# Fitting a minibinder to the strands and helices of a Streptomyces reductase domain

This site poses a mixed chemical problem. It presents nonpolar side chains that need covering, backbone groups that need hydrogen-bond partners, and scattered positive charges. The target is a 2-dehydropantoate 2-reductase N-terminal domain-containing protein from Streptomyces, possibly just one domain of it, and the binder is a 94-residue minibinder.

Target sequence: MTVARMPKPRFAVLGAGSIGCHLGGHLVAAGHDVTLIGRSATMDVLRERGLTLSSSVRPPVHLAPDRLTPATGPEAAADADYVLVTVKSAATGAAARDLAAHLAPGVVVVSFQNGLHNPATLRAALPGHTVLAGILHFYVVLYVKVS

Starting binder: MKISDISEEDKLITITLIDLDTGDRFTMVIYEDGDDSGVAIEPDKEDSEFDLEDKMHLQKALFGDGEEELDEIEDPEVRKRLKKLYRKVKKELD

Predicted starting complex, target first:
Amino acid sequence: MTVARMPKPRFAVLGAGSIGCHLGGHLVAAGHDVTLIGRSATMDVLRERGLTLSSSVRPPVHLAPDRLTPATGPEAAADADYVLVTVKSAATGAAARDLAAHLAPGVVVVSFQNGLHNPATLRAALPGHTVLAGILHFYVVLYVKVS
Amino acid sequence: MKISDISEEDKLITITLIDLDTGDRFTMVIYEDGDDSGVAIEPDKEDSEFDLEDKMHLQKALFGDGEEELDEIEDPEVRKRLKKLYRKVKKELD
Repeated sequence: MTVARMPKPRFAVLGAGSIGCHLGGHLVAAGHDVTLIGRSATMDVLRERGLTLSSSVRPPVHLAPDRLTPATGPEAAADADYVLVTVKSAATGAAARDLAAHLAPGVVVVSFQNGLHNPATLRAALPGHTVLAGILHFYVVLYVKVS
Repeated sequence: MKISDISEEDKLITITLIDLDTGDRFTMVIYEDGDDSGVAIEPDKEDSEFDLEDKMHLQKALFGDGEEELDEIEDPEVRKRLKKLYRKVKKELD
């Protein structure tokens, strides 16, 4: 019998645009289960062409479509250990309501949104969850091409 | 894996996480070291440099009162370091 390692944390990315695909893509490349939740047009491109991760300091990495788990509804976040919220500021209220309706107990929510009030909106909607503000370091050069 | 064990060239994405209730800060690193890849999340060792009151000032600055909230911090070296962190966060929030 093979002794199983503890499973890696599972992630959902809510609002998988440019920043969300960059974060989620690198988590996939690092061997994590990731659900990318976004608009149907973007998810269809991911299903057809996959995702190319580029940076100014590292060779490109291409993730074939079968490495990706695209979804369009917030219920797809239900099994995650961490939810990364990367929606635009205008969509924060809707995102907060969607997570409040679907999020299992114990899930940690990380907001990567612009604006000083957006993480507070998520916190107010999710009083029973840990809500973190996530800030990307300036050493990370983000280029995402949805192939 | 501890973040101190990860060489800088293997750190793909580094993220500062801030608990919205406590002001506590964590570092999250997505790393790739050959076949040993994953995510490491640790409390910042520098959390011992900032007491709870100072962290709450940073939280108030970030979520409402702006950088001027940090002028309430008594220790000038702590104030300078937290203003630097505030500006770094604001720059990335664009």

All structures and binding changes here are computational predictions, not experimental observations.

At the start, the binder's first strand pairs its backbone with the target's Ala133, Ile135 and His137, while other strands and helices make further contacts. Each variant is built on the current lead, the best design so far, and compared with it.

## The third helix and the first strand

The first variant puts tyrosine in place of Glu92, in the binder's third helix, and comes out ahead in the prediction. The glutamate lies against the target's His137, whereas the tyrosine meets its Tyr143, plausibly offering a better nonpolar surface. Elsewhere, binder Asp36 gains a salt bridge to target Arg5, and binder Leu52 and Lys55 reach target Ile135 and His137, respectively. Binder Leu20 lets go of target Val131 and no longer rests against Arg123, so the effect may be more than local. This variant becomes the current lead.

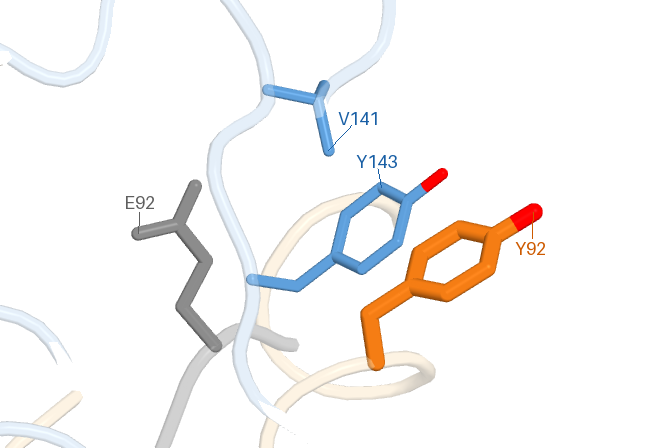
Tyrosine in place of binder Glu92 near target Val141 and Tyr143, with the old side chain gray, the new one orange and target residues blue. Dashes in these pictures mark polar contacts in a single prediction; only those that persist from model to model count as bonds in the text.

Histidine in place of Thr14, in the first strand, is predicted to be tolerated, with no real gain. Both residues lie against the target's His137 and form a backbone hydrogen bond with it, which needs no particular side chain. Binder Glu32 gains contacts around target His26, while the salt bridge to target Arg5 disappears. Thr14 stays.

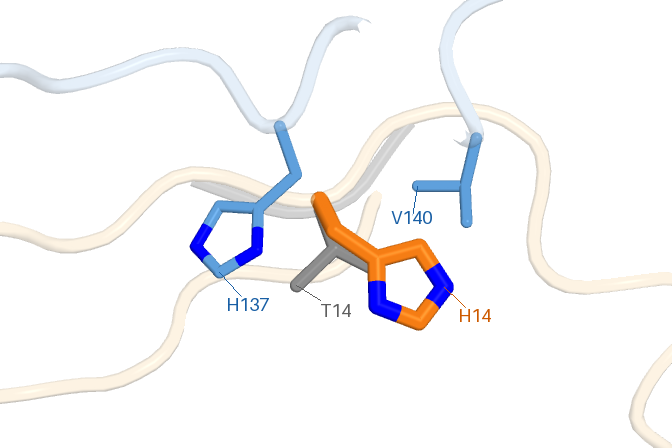
Histidine in place of binder Thr14, with target His137 and Val140.

With isoleucine in place of Leu17, further along that strand, the modelled interaction gets much weaker. The leucine nestles against the target's Val110 and Leu132, but the variant cannot be placed reliably on the target. Isoleucine is just as hydrophobic and generally suits strands, so the likely issue is shape: it branches closer to the backbone. Leu17 is kept.

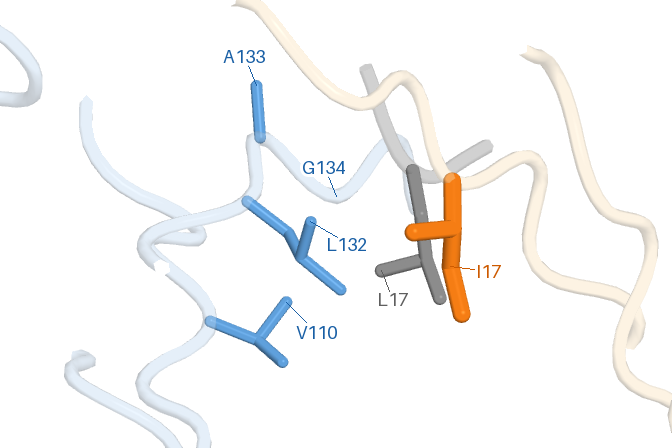
Isoleucine in place of binder Leu17, with target Val110, Leu132, Ala133 and Gly134.

## The first helix and the strands

The next variant has glutamate in place of Asp36 in the third strand, with isoleucine in place of Lys55 and tryptophan in place of Leu62 in the first helix. It is far inferior by the score and is set aside. In the current lead, Asp36 pairs with target Arg5, Lys55 hydrogen-bonds to target His137 and Tyr139, and Leu62 touches target Phe138. No dependable binding geometry emerges for the variant. Isoleucine cannot make side-chain hydrogen bonds and tryptophan may crowd the site, but no single swap can be blamed.

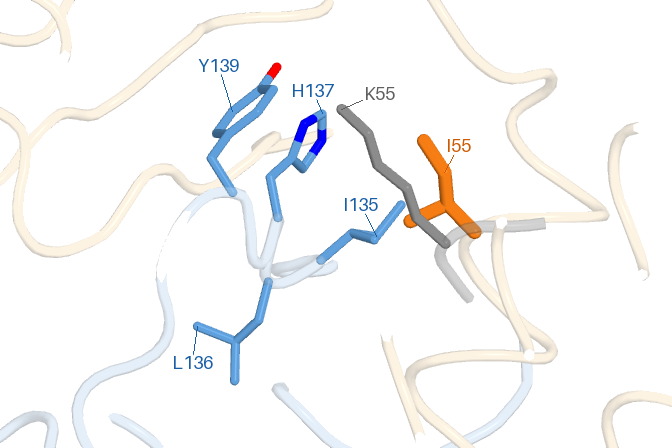
Isoleucine in place of binder Lys55, with target Ile135, Leu136, His137 and Tyr139.

Combining glutamate in place of Leu17, methionine in place of Ile18 and valine in place of Phe63 is predicted to be severely damaging. The arrangement of the complex becomes uncertain. The first swap brings charge to a nonpolar contact, and the second alters a strand residue whose backbone bonds to target Ala133. The third removes a ring in the first helix that sits against target Ile19, Thr86 and Phe112. Any of them could contribute, and none is kept.

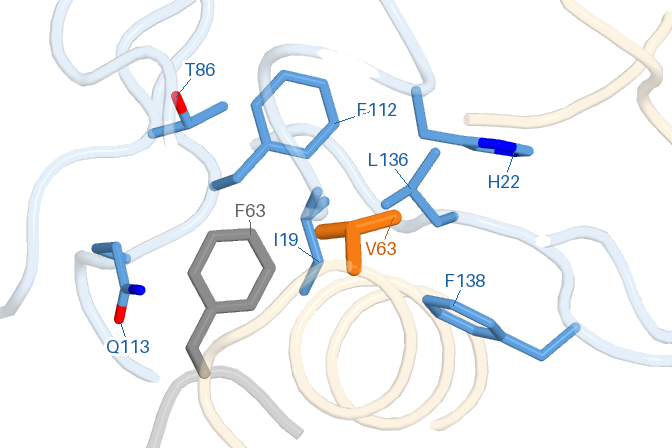
Valine in place of binder Phe63, overlaid on the earlier pose, with target residues including Ile19, Thr86 and Phe112.

## The helices and the loops flanking the first strand

Arginine in place of Lys60 in the first helix, together with arginine in place of Lys88 and isoleucine in place of Tyr92 in the third, comes out about level in the prediction. Position 60 goes from grazing target Gly115 to resting against Asn114, position 88 loses target Val141, and position 92 moves from target Tyr143 to Leu142. An aliphatic side chain may serve at position 92, although gains and losses could be cancelling. The current lead stands.

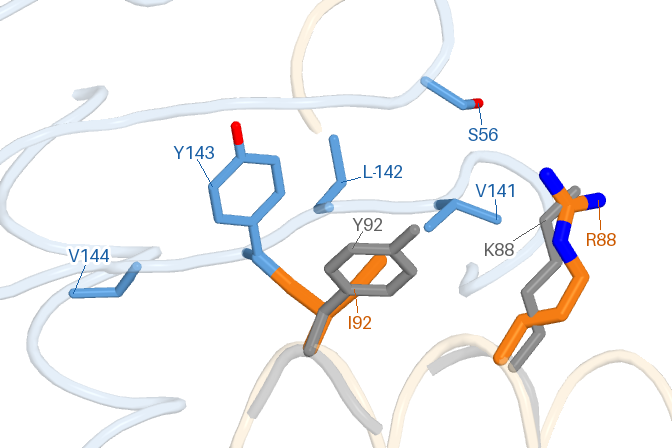
Isoleucine in place of binder Tyr92 and arginine in place of Lys88, with target residues including Val141, Leu142 and Tyr143.

Isoleucine in place of Leu85, also in the third helix, leaves the modelled interaction essentially unchanged. The leucine's contact with target Phe138 dwindles to a faint touch, and binder Asp36 and Ile41 lose their partners, target Arg5 and Tyr82. These contacts appear to matter little. The swap is not carried forward.

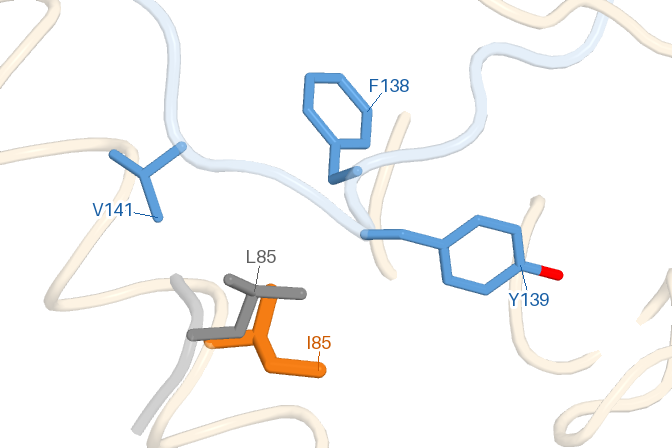
Isoleucine in place of binder Leu85, with target Phe138, Tyr139 and Val141.

A variant with phenylalanine in place of Glu9, arginine in place of Tyr31 and phenylalanine in place of Leu58 comes out far behind in the prediction. Before the swaps, loop residue Glu9 bonds through its backbone to target Arg58, Tyr31 in the second strand skims target Ala30, and binder Leu58 in the first helix meets target Phe138. Afterwards there is no trustworthy placement, and these contacts do not reveal which swap is responsible. All are dropped.

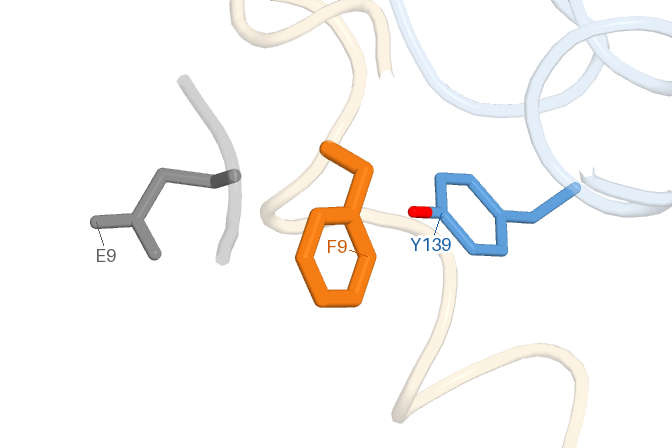
Phenylalanine in place of binder Glu9, with target Tyr139.

Glutamate in place of Leu20, in the loop after the first strand, is predicted to be strongly damaging. The leucine lies among the target's Leu116, Pro119 and Ala133, while the variant finds no convincing fit. A carboxylate would probably give up its water there with little in return. Leu20 remains.

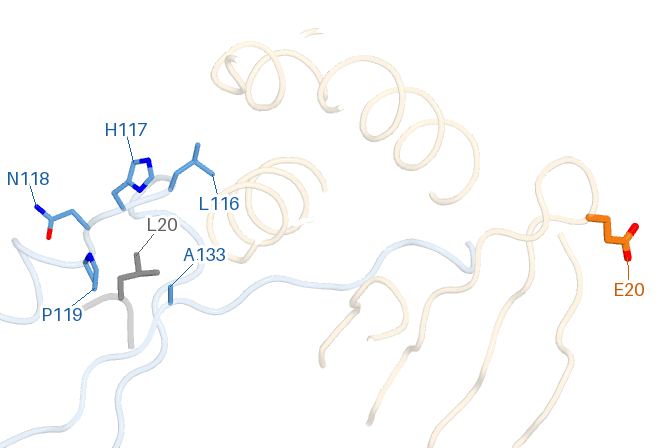
Glutamate in place of binder Leu20, overlaid on the earlier pose, with target residues including Leu116, Pro119 and Ala133.

## Along the face of the first helix

With glutamate in place of Gln59, the design is greatly inferior by the score. The glutamine hydrogen-bonds to the backbone of target Phe112, Gly134 and Leu136, and without it the binder's position is unresolved. Glutamate has nearly the same shape, but it is charged and lacks the amide NH2 donor, which suggests that this pocket needs a neutral side chain able to donate. The swap is discarded.

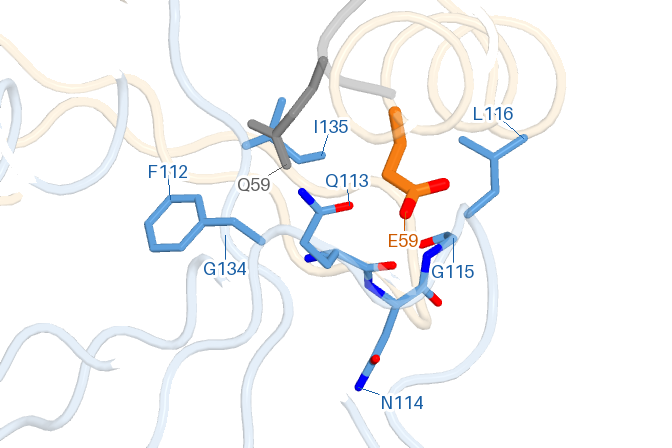
Glutamate in place of binder Gln59, overlaid on the earlier pose, with target residues including Phe112, Gly134 and Ile135.

Asparagine in place of Lys55 is predicted to be advantageous. The lysine's hydrogen bonds to target His137 and Tyr139 give way to a bond with the backbone of target Phe138, against which the asparagine also rests. Binder Leu62 and Phe63 gain backbone hydrogen bonds to target Lys88 and Ser89, respectively, and binder Phe50 reaches target His137, though binder Leu85 loses target Phe138. The shorter polar side chain may let the helix seat more closely. This variant is now the current lead.

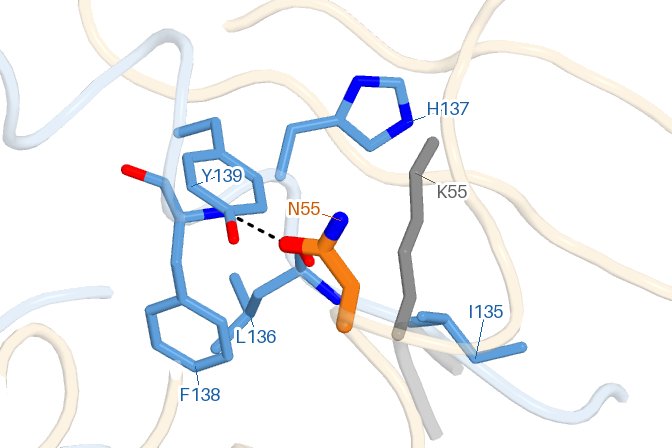
Asparagine in place of binder Lys55, with target residues including His137, Phe138 and Tyr139.

The modelled interaction gets far weaker with valine in place of Gln59. The valine keeps no lasting contact with the target, giving up the glutamine's hydrogen bonds and its fit against target Phe112 and Phe138. The new backbone bonds from binder Leu62 and Phe63 vanish too. Taken with the glutamate variant, this suggests that both reach and amide chemistry matter, and Gln59 stays.

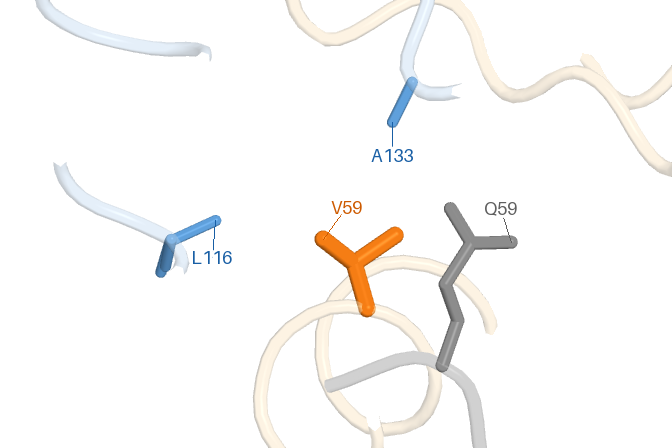
Valine in place of binder Gln59, with the old binder overlaid on the new pose and target Leu116 and Ala133 drawn.

Asparagine in place of Phe63 falls a long way behind in the prediction. The phenylalanine contacts target Ile19, Thr86, Phe112 and Gln113, and its backbone bonds to target Ser89. The variant has no well-defined binding mode. A small side chain probably cannot fill this space, which also fits the earlier variant containing valine here. Phe63 is retained.

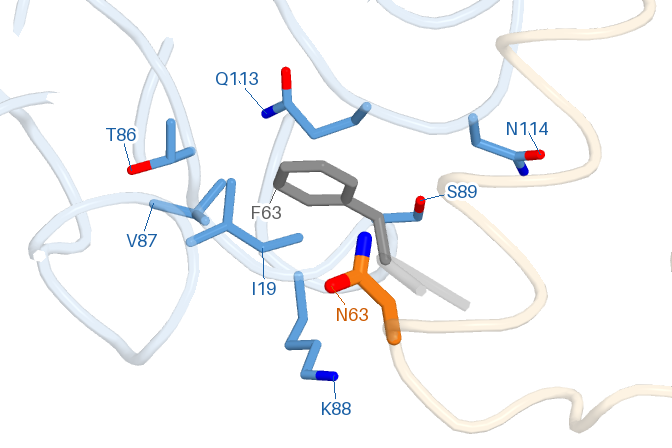
Asparagine in place of binder Phe63, overlaid on the earlier pose, with target residues including Ile19, Thr86, Ser89 and Gln113.

## Across the strands and the first helix

Phenylalanine in place of Leu12 in the first strand, leucine in place of Ala40 in the third and glutamine in place of His57 in the first helix together give a design that is superior by the score. Position 12 keeps its neighbours, target His26 and Arg58, both plausible partners for an aromatic ring, and binder Ile18 gains contact with target Ile135. Positions 40 and 57 make no persistent target contact before or after, but could act through the binder's fold, so the credit cannot be assigned. All three swaps enter the current lead.

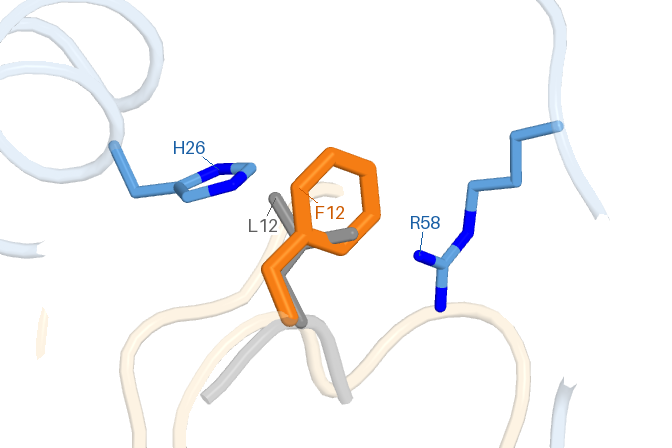
Phenylalanine in place of binder Leu12, with target His26 and Arg58.

Leucine in place of Phe26 and tryptophan in place of Asp36, in the second and third strands, plus isoleucine in place of Asp54 in the first helix, are predicted to be highly damaging. Phe26 and Asp36 have no stable hold on the target in the current lead, and Asp54 only brushes target Tyr139, yet the variant cannot be positioned with any certainty. Lost contacts do not explain this, and the binder's own fold may be disturbed. None of the swaps is adopted.

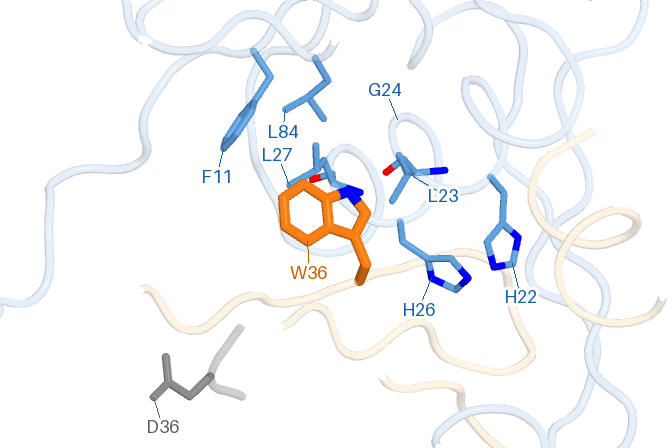
Tryptophan in place of binder Asp36, overlaid on the earlier pose, with target residues including Phe11, Leu23, His26 and Leu27.

## The whole interface

The best design overall carries Phe12, Leu40, Asn55, Gln57 and Tyr92. It comes out far ahead of the starting binder in the prediction, with a confidently modelled interface.

Final binder: MKISDISEEDKFITITLIDLDTGDRFTMVIYEDGDDSGVLIEPDKEDSEFDLEDNMQLQKALFGDGEEELDEIEDPEVRKRLKKLYRKVKKYLD

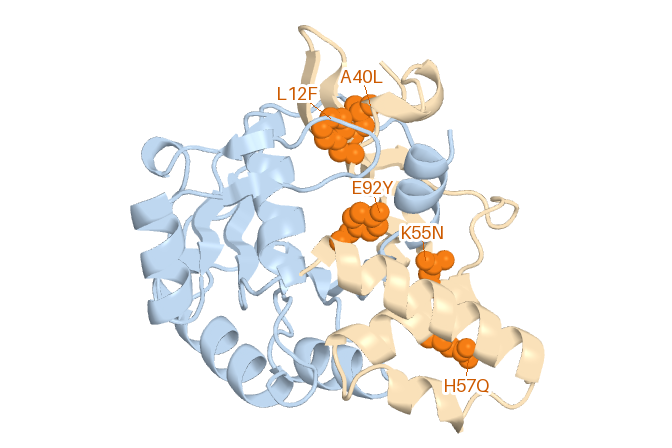
The final complex, with the target pale blue, the binder pale orange and side chains that differ from the start as orange spheres.

The predictions favor a binder whose first strand pairs with the target's backbone from Ala133 to His137. Binder position 14 accepts threonine or histidine, but position 17 appears to need leucine's shape against target Val110 and Leu132. Position 20 favors a nonpolar side chain beside target Pro119.

On the binder's first helix, they favor glutamine at 59 and asparagine at 55, neutral amides that bond to the target's backbone, and a large hydrophobic ring at 63 against target Ile19 and Phe112. The third helix seems more forgiving. Tyrosine is preferred to glutamate at 92, although its final neighbour is target Ser56, so no specific aromatic pairing seems required. Binder Phe12 is supported only together with Leu40 and Gln57.

The changes to avoid, by these predictions, are negative charge at binder positions 20 and 59, isoleucine at 17, and small side chains at 59 and 63.